# Side-chain swaps in a minibinder against a Rhodobacterales monooxygenase family protein

The target is an antibiotic biosynthesis monooxygenase family protein from Rhodobacterales, possibly one domain of it. Its site combines helices, a loop and a neighbouring strand, and faces helices 2 and 3 of a 70-residue minibinder.

Target sequence: MTKAAEIVTFRLKPEATPDAFRAAMDTMQPFVDRHGGVISRTLSCDDTGLWTDHILWESLEAAQSLAAQFMEAPETQAARDLIDGPTVEMRHAMVHMQKG

Starting binder: MSEEEREEENLREILREVEEYFGGDDEAREIARRFFERYLERNGGKGLSENDLDIFKKWLRNYLEQYLSQ

Predicted starting complex, target first:
Amino acid sequence: MTKAAEIVTFRLKPEATPDAFRAAMDTMQPFVDRHGGVISRTLSCDDTGLWTDHILWESLEAAQSLAAQFMEAPETQAARDLIDGPTVEMRHAMVHMQKG
Amino acid sequence: MSEEEREEENLREILREVEEYFGGDDEAREIARRFFERYLERNGGKGLSENDLDIFKKWLRNYLEQYLSQ
Repeated sequence: MTKAAEIVTFRLKPEATPDAFRAAMDTMQPFVDRHGGVISRTLSCDDTGLWTDHILWESLEAAQSLAAQFMEAPETQAARDLIDGPTVEMRHAMVHMQKG
Repeated sequence: MSEEEREEENLREILREVEEYFGGDDEAREIARRFFERYLERNGGKGLSENDLDIFKKWLRNYLEQYLSQ
């Protein structure tokens, strides 16, 4: 079974702070843990304010399963409220090489 | 207004997104409708806010791009 990368980019709403967003992302962790399948996750932000949530998944199926439930999970509401929805871009890709 | 009106507006916007990116593909429209109906069932018939609708549409586009390319 081939590993999959999930790459989500977005901006936050003007009233959001990085600290508030990181706390909201921590709040969803129990939801993420229940689903399983995450190998690693890196949340980053560049100097223009563009956030990237890069998740390495055990399989594409695992990634798609969690993504399908994201909107309905109460644990994700805090993060969803801080994200500027129109700016979200999302993709999945099969992993061809991983080092480190 | 009413939950029915909000639900109808949500579905209209979702199908407009599908039309824009996948044209008249009947399978894409049916999949999109099924996902939205499933969301409503799981959320007690409560529709999506404007912000959440935008997020839902981005996820749906990504899912359909992957699914239809298989």

However plausible they look, all structures and binding effects here are computed, not measured. Each round is compared with the parent sequence, the best design so far, and every swap is in the binder.

## Round 1: D52->Y/R61->K

In helix 3, D52 rests on target M71 and forms a salt bridge with target R80, while R61 pairs with target E89. The swaps bring a large predicted loss, with no reliable pose. Lysine keeps its charge, so replacing the acid with a bulky ring is the likelier cause, though neither swap is tested alone.

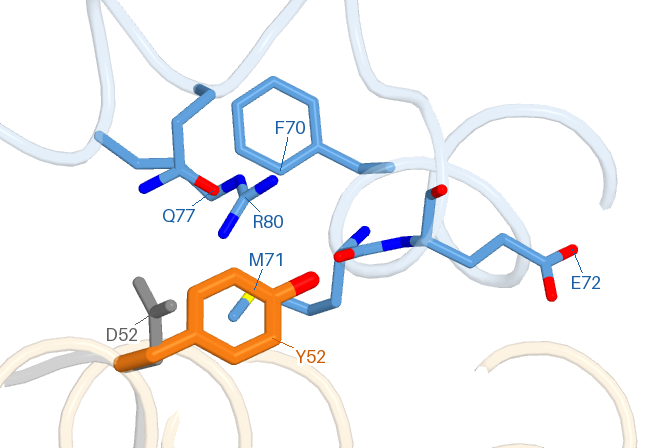
D52->Y laid onto the earlier pose near target M71 and R80, with the old side chain gray, the new one orange and target residues blue. Throughout, dashed lines are the polar contacts of just the one model drawn; the text follows the consensus of the predictions, so the two can differ.

## Round 2: N62->D/Y63->M

Further along helix 3, N62 lies against target M90 and R91 and hydrogen-bonds to target H92, and Y63 touches target Q64. The variant ranks about the same, so the parent sequence stays. D62 adds a bond to the target H92 backbone and M63 still meets target Q64, suggesting some tolerance at both positions.

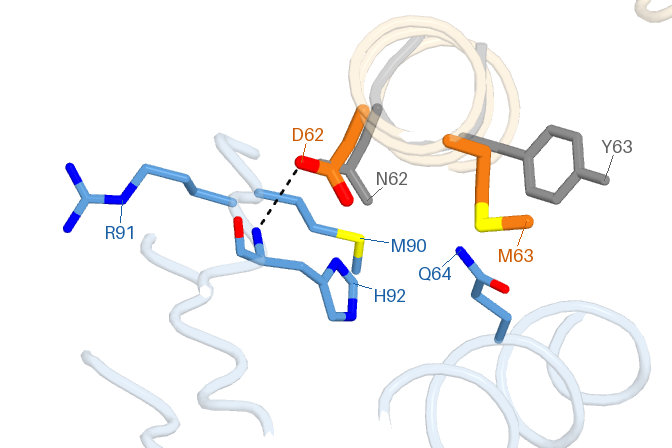
N62->D/Y63->M beside target Q64, M90, R91 and H92.

## Round 3: N43->K/I55->M

N43 in helix 2 only grazes target E72, while I55 in helix 3 sits against target M71, R80 and G85. The modelled interface improves, and both swaps are carried forward.

K43 now contacts target E72, and M55 extends its reach to target I83 and V88. Binder Y39 also meets target E72, F56 meets target M71, and W59 hydrogen-bonds to target Q64. Long, flexible methionine probably fills this greasy hollow better than isoleucine, although the lysine may share the credit.

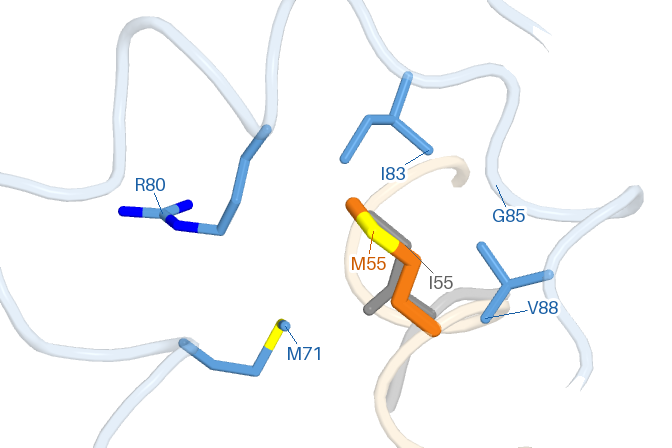
I55->M among target M71, R80, I83, G85 and V88.

## Round 4: D54->A/M55->L

D54 lies over target G85 and P86, next to M55 in its hollow. This pair ranks worse and is dropped. A54 keeps the loop contacts, but L55 no longer reaches target I83, and binder W59 loses its bond to target Q64. Leucine's shorter reach is a plausible cause.

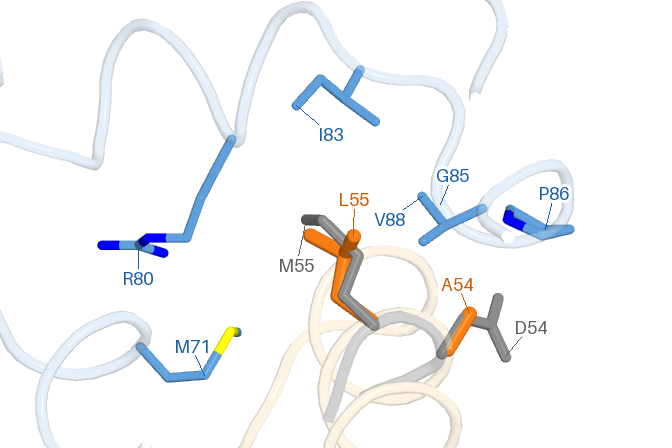
D54->A/M55->L near target M71, I83, G85, P86 and V88.

## Round 5: R38->K/K58->W

R38 in helix 2 brushes target E72. K58 in helix 3 touches target V88, hydrogen-bonds to the backbone of target P86 and V88, and forms a salt bridge with target E89. The predicted effect is strongly negative, and the binder has no dependable placement. Tryptophan cannot reproduce the bonds of lysine's charged tip, which probably matters more than the conservative swap at 38.

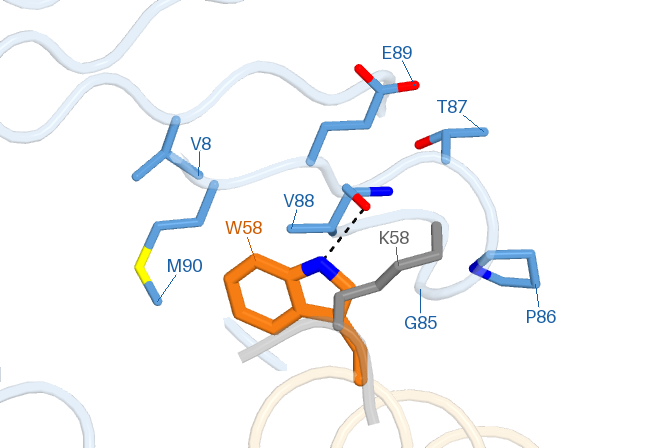
K58->W beside target P86, V88 and E89.

## Round 6: R38->L/R42->W/D52->N

R38 is at the fringe of target E72, R42 forms a salt bridge with that glutamate, and D52 forms one with target R80. The variant ranks far worse, and its pose is uncertain. Neutralising both salt bridges plausibly explains this, but the swaps cannot be judged separately.

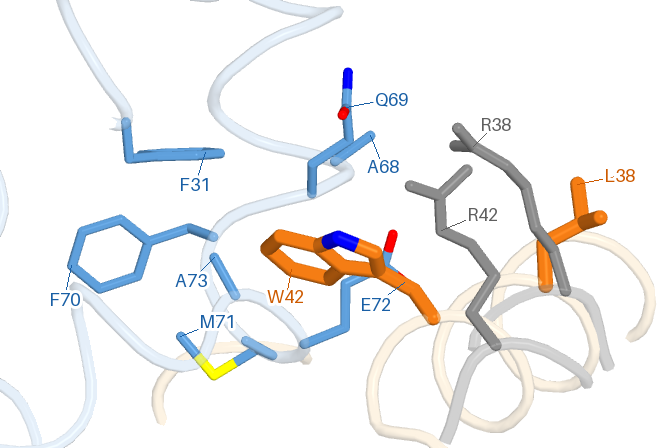
R38->L/R42->W laid onto the earlier pose near target A68, M71 and E72.

## Round 7: R42->Y/K58->N

R42 and K58 pair with target E72 and E89, respectively, and K58 also holds the target backbone. A large predicted loss follows, without a trustworthy pose. Both replacements are polar but uncharged, and asparagine is much shorter than lysine, so charge and reach may both matter.

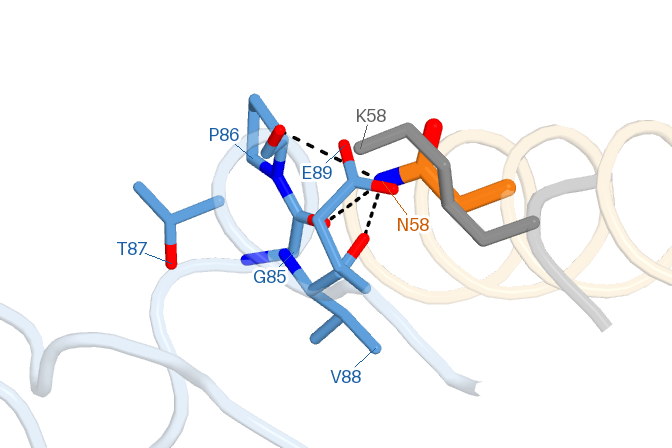
K58->N near target P86, V88 and E89.

## Round 8: Y39->H/K58->W

Y39 in helix 2 leans on target M71 and E72, and K58 bonds to target P86, V88 and E89. The modelled interface deteriorates sharply, leaving no convincing pose. Every variant lacking K58 has fared this way with a different partner swap, which points to the lysine without isolating it.

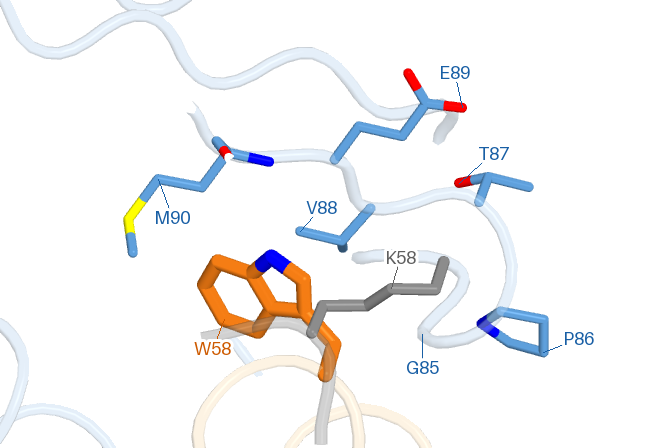
K58->W alongside target P86, V88, E89 and M90.

## Round 9: F35->W/K43->S/D54->A

In helix 2, F35 touches target A68 and K43 touches target E72, while D54 in helix 3 covers target G85 and P86. The result is a predicted gain, and all three swaps enter the parent sequence.

W35 spans target A67 and A68, S43 has no lasting target contact, and A54 stays on the loop. Binder R38 gains a salt bridge with target E72 and a bond to the target A68 backbone. In exchange, binder W59 loses its contacts with target Q64 and A68, and Q66 its bond to the target H92 backbone. The broader ring may seat helix 2 better. A54's presence here also makes leucine the likelier problem in round 4.

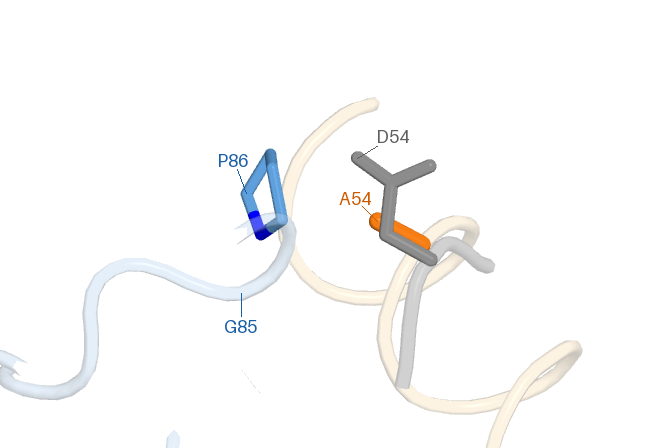
D54->A over target G85 and P86.

## Round 10: W35->F/Q66->V

W35 covers target A67 and A68, and Q66, near the end of helix 3, rests on target H92. The predicted effect is neutral, and neither swap is kept. F35 gives up target A67, while V66 shifts to target L60 and Q64. The binder Y63 backbone gains a bond to target Q64, and K58 packs less against target P86. A loss at 35 could be cancelling a gain at 66.

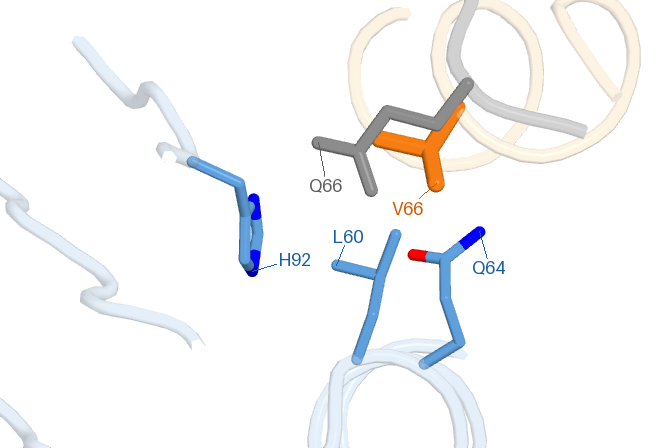
Q66->V near target L60, Q64 and H92.

## Round 11: D52->W/M55->V

D52 touches target M71 and pairs with target R80, though it also sits near the like-charged target D81. M55 fills the adjacent hollow. With these swaps the design ranks far worse and has no reliable pose. Tryptophan removes the salt bridge and valine is probably too short for the hollow, so either could be responsible.

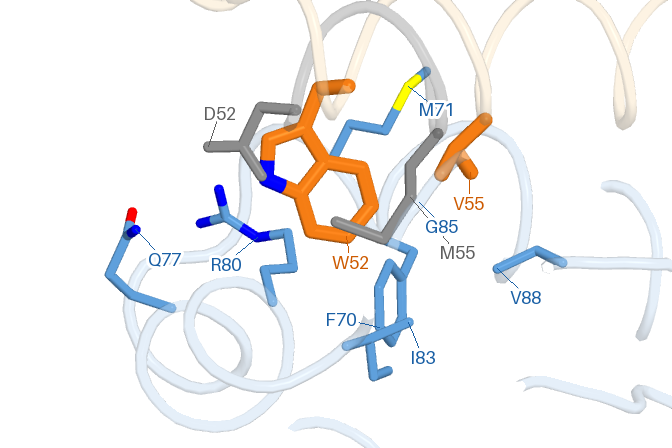
D52->W/M55->V among target M71, R80, I83 and V88.

## Round 12: E7->R/Q66->V

E7 in helix 1 has no stable contact with the target, and Q66 lies on target H92. The predicted effect is positive, making this the new parent sequence.

V66 again meets target L60 and Q64, with the same changes at binder Y63 and K58 as in round 10. A small hydrophobic side chain plausibly suits the target leucine, and this time W35 is retained. R7 stays off the interface, so contacts cannot explain any contribution it makes.

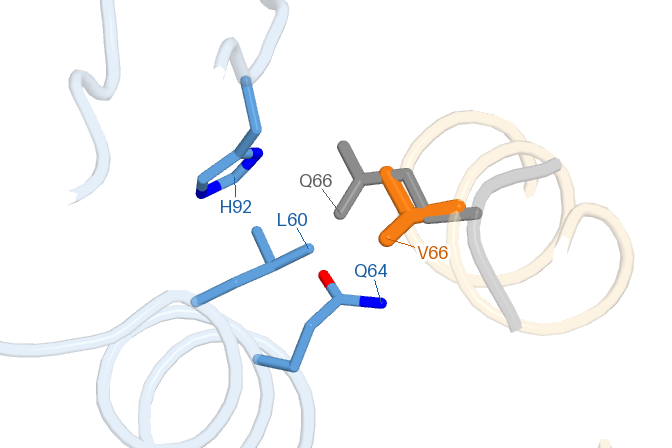
Q66->V with target L60, Q64 and H92.

## Round 13: N51->E/F56->A/Y67->R

N51, at the start of helix 3, hydrogen-bonds to the backbone of target R80, I83 and G85. F56 rests on target M71, and binder Y67 skims target Q64. The modelled interface deteriorates badly.

E51 keeps only the bond to target G85, touches target K13 and sits near the acidic target D84. A56 hardly reaches target M71, R67 makes no steady contact, and binder R38 loses its bonds to target A68 and E72. Glutamate lacks an amide to donate bonds to backbone carbonyls, a likely cost alongside the missing ring at 56.

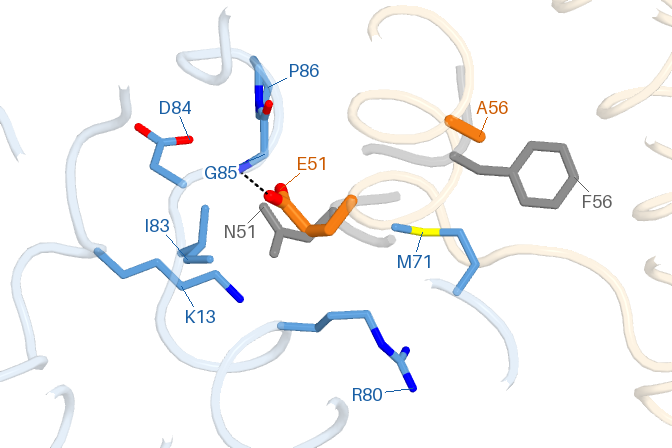
N51->E/F56->A near target K13, M71, R80, D84 and G85.

## Round 14: N51->R/F56->H

N51 grips the target backbone at R80, I83 and G85, and F56 contacts target M71. The predicted loss is large. H56 still touches target M71, but R51 loses the backbone bonds and lies against the like-charged target K13. Binder D52 also loses its salt bridge, and M55 leaves target V88. Since both charges fare poorly at 51, asparagine's compact shape seems important.

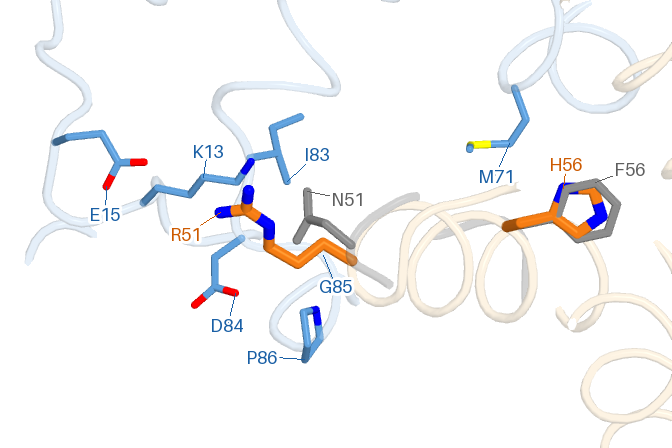
N51->R/F56->H near target K13, M71, I83 and G85.

## Round 15: A54->G/Y67->E

A54 sits on target G85 and P86, and binder Y67 lightly touches target Q64. The variant ranks worse and is set aside. G54 scarcely meets the loop, and E67 has no lasting target contact. Despite new packing on target M71, binder W35 leaves target A67 and R38 loses its bonds. Glycine may cost both a useful methyl group and helix stability.

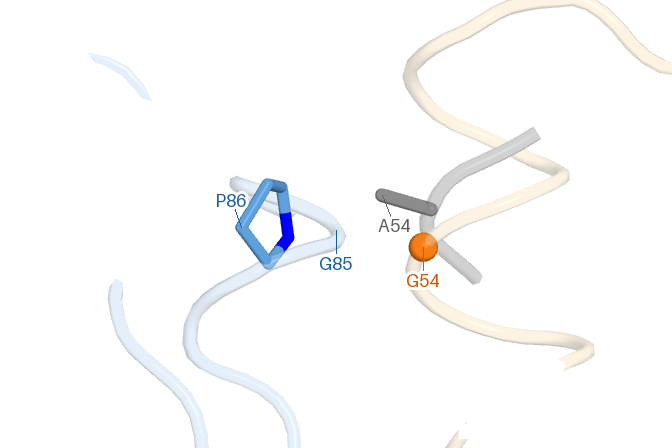
A54->G beside target G85 and P86.

## Round 16: L48->D/M55->Y

L48, in the loop before helix 3, grazes target M71, while M55 contacts target M71, R80, I83, G85 and V88. The predicted effect is strongly negative. D48 makes no steady contact. Y55 keeps methionine's partners and adds target F70, but binder N51 loses its bond to target R80 and D52 leaves target M71. The rigid ring may displace its neighbours, though the new acid could also hurt.

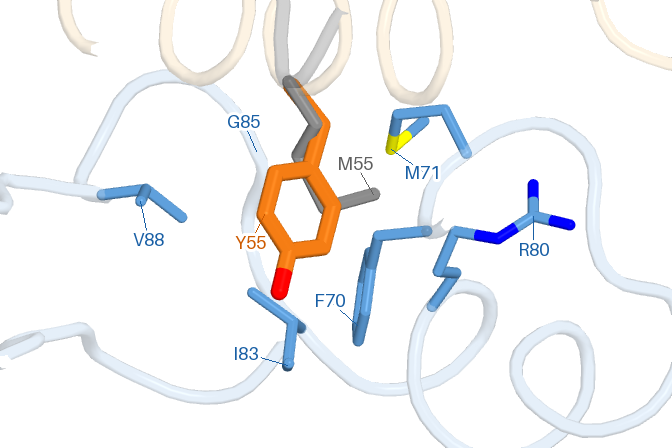
M55->Y among target F70, M71, R80, I83 and V88.

## Round 17: A54->D/M55->F

A54 covers target G85 and P86, and M55 occupies the hollow beside them. This design ranks far worse. D54 retains the loop contacts, while F55 gains target F70 and loses target G85. Binder W35 slips off target A67, and R38 loses its bonds to target A68 and E72. Earlier parents tolerated D54, so the ring at 55 is the stronger suspect.

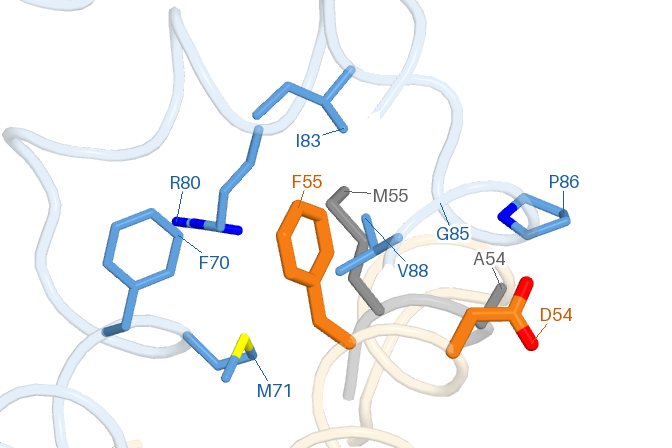
A54->D/M55->F near target F70, M71, G85 and P86.

## Round 18: N51->E/D52->Q

N51 bonds to the target backbone at R80, I83 and G85, and D52 touches target M71 and pairs with target R80. The outcome is a large predicted loss. E51 forms a salt bridge with target K13 but abandons the backbone and lies near target D84. Q52 only brushes target M71 and Q77, and binder A54 and M55 lose some packing. The new charge pair apparently cannot replace the bonds given up.

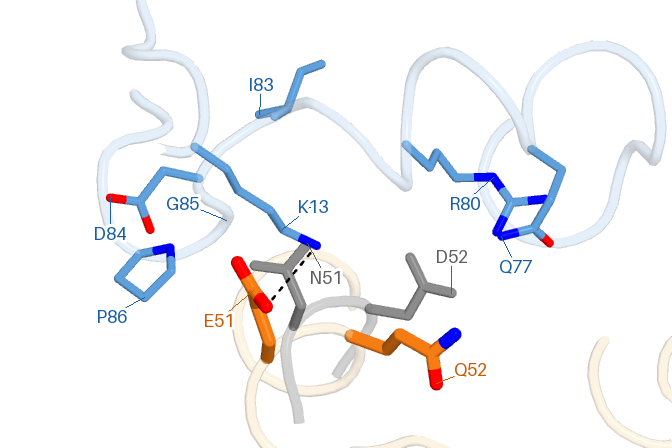
N51->E/D52->Q near target K13, Q77, R80 and D84.

## The resulting design and what the target favors

The best design overall comes from round 12 and differs from the start by E7->R/F35->W/N43->S/D54->A/I55->M/Q66->V. It ranks far better than the starting binder, and its interface is predicted with confidence.

Final binder: MSEEERREENLREILREVEEYFGGDDEAREIARRWFERYLERSGGKGLSENDLAMFKKWLRNYLEVYLSQ

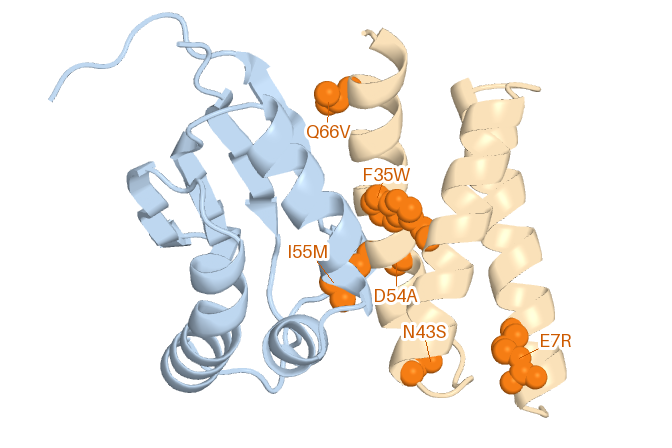
The final complex, with the target pale blue, the binder pale orange and side chains that differ from the start as orange spheres.

The predictions favor a hydrophobic centre held by precisely placed polar groups. Binder position 55 suits flexible methionine, reaching target M71, I83 and V88. Around it, F56 rests on target M71, and W59, never swapped, covers target A67, F70, V88 and M90. The preferred design also has a broad ring at 35 over target A67 and A68, alanine at 54 against target G85 and P86, and valine at 66 near target L60.

Among the polar positions, the models favor a short amide at 51 for the target loop backbone, an acid at 52 for target R80, and lysine at 58 for target E89 and the nearby backbone. Arginines at 38 and 42 pair with target E72. Position 62 accepts asparagine or aspartate for bonding to target H92.

Because the swaps come in groups, individual assignments remain inferences. Even so, the predictions argue against charged residues at 51, branched or aromatic side chains at 55, glycine at 54, and removing the charge at 42, 52 or 58.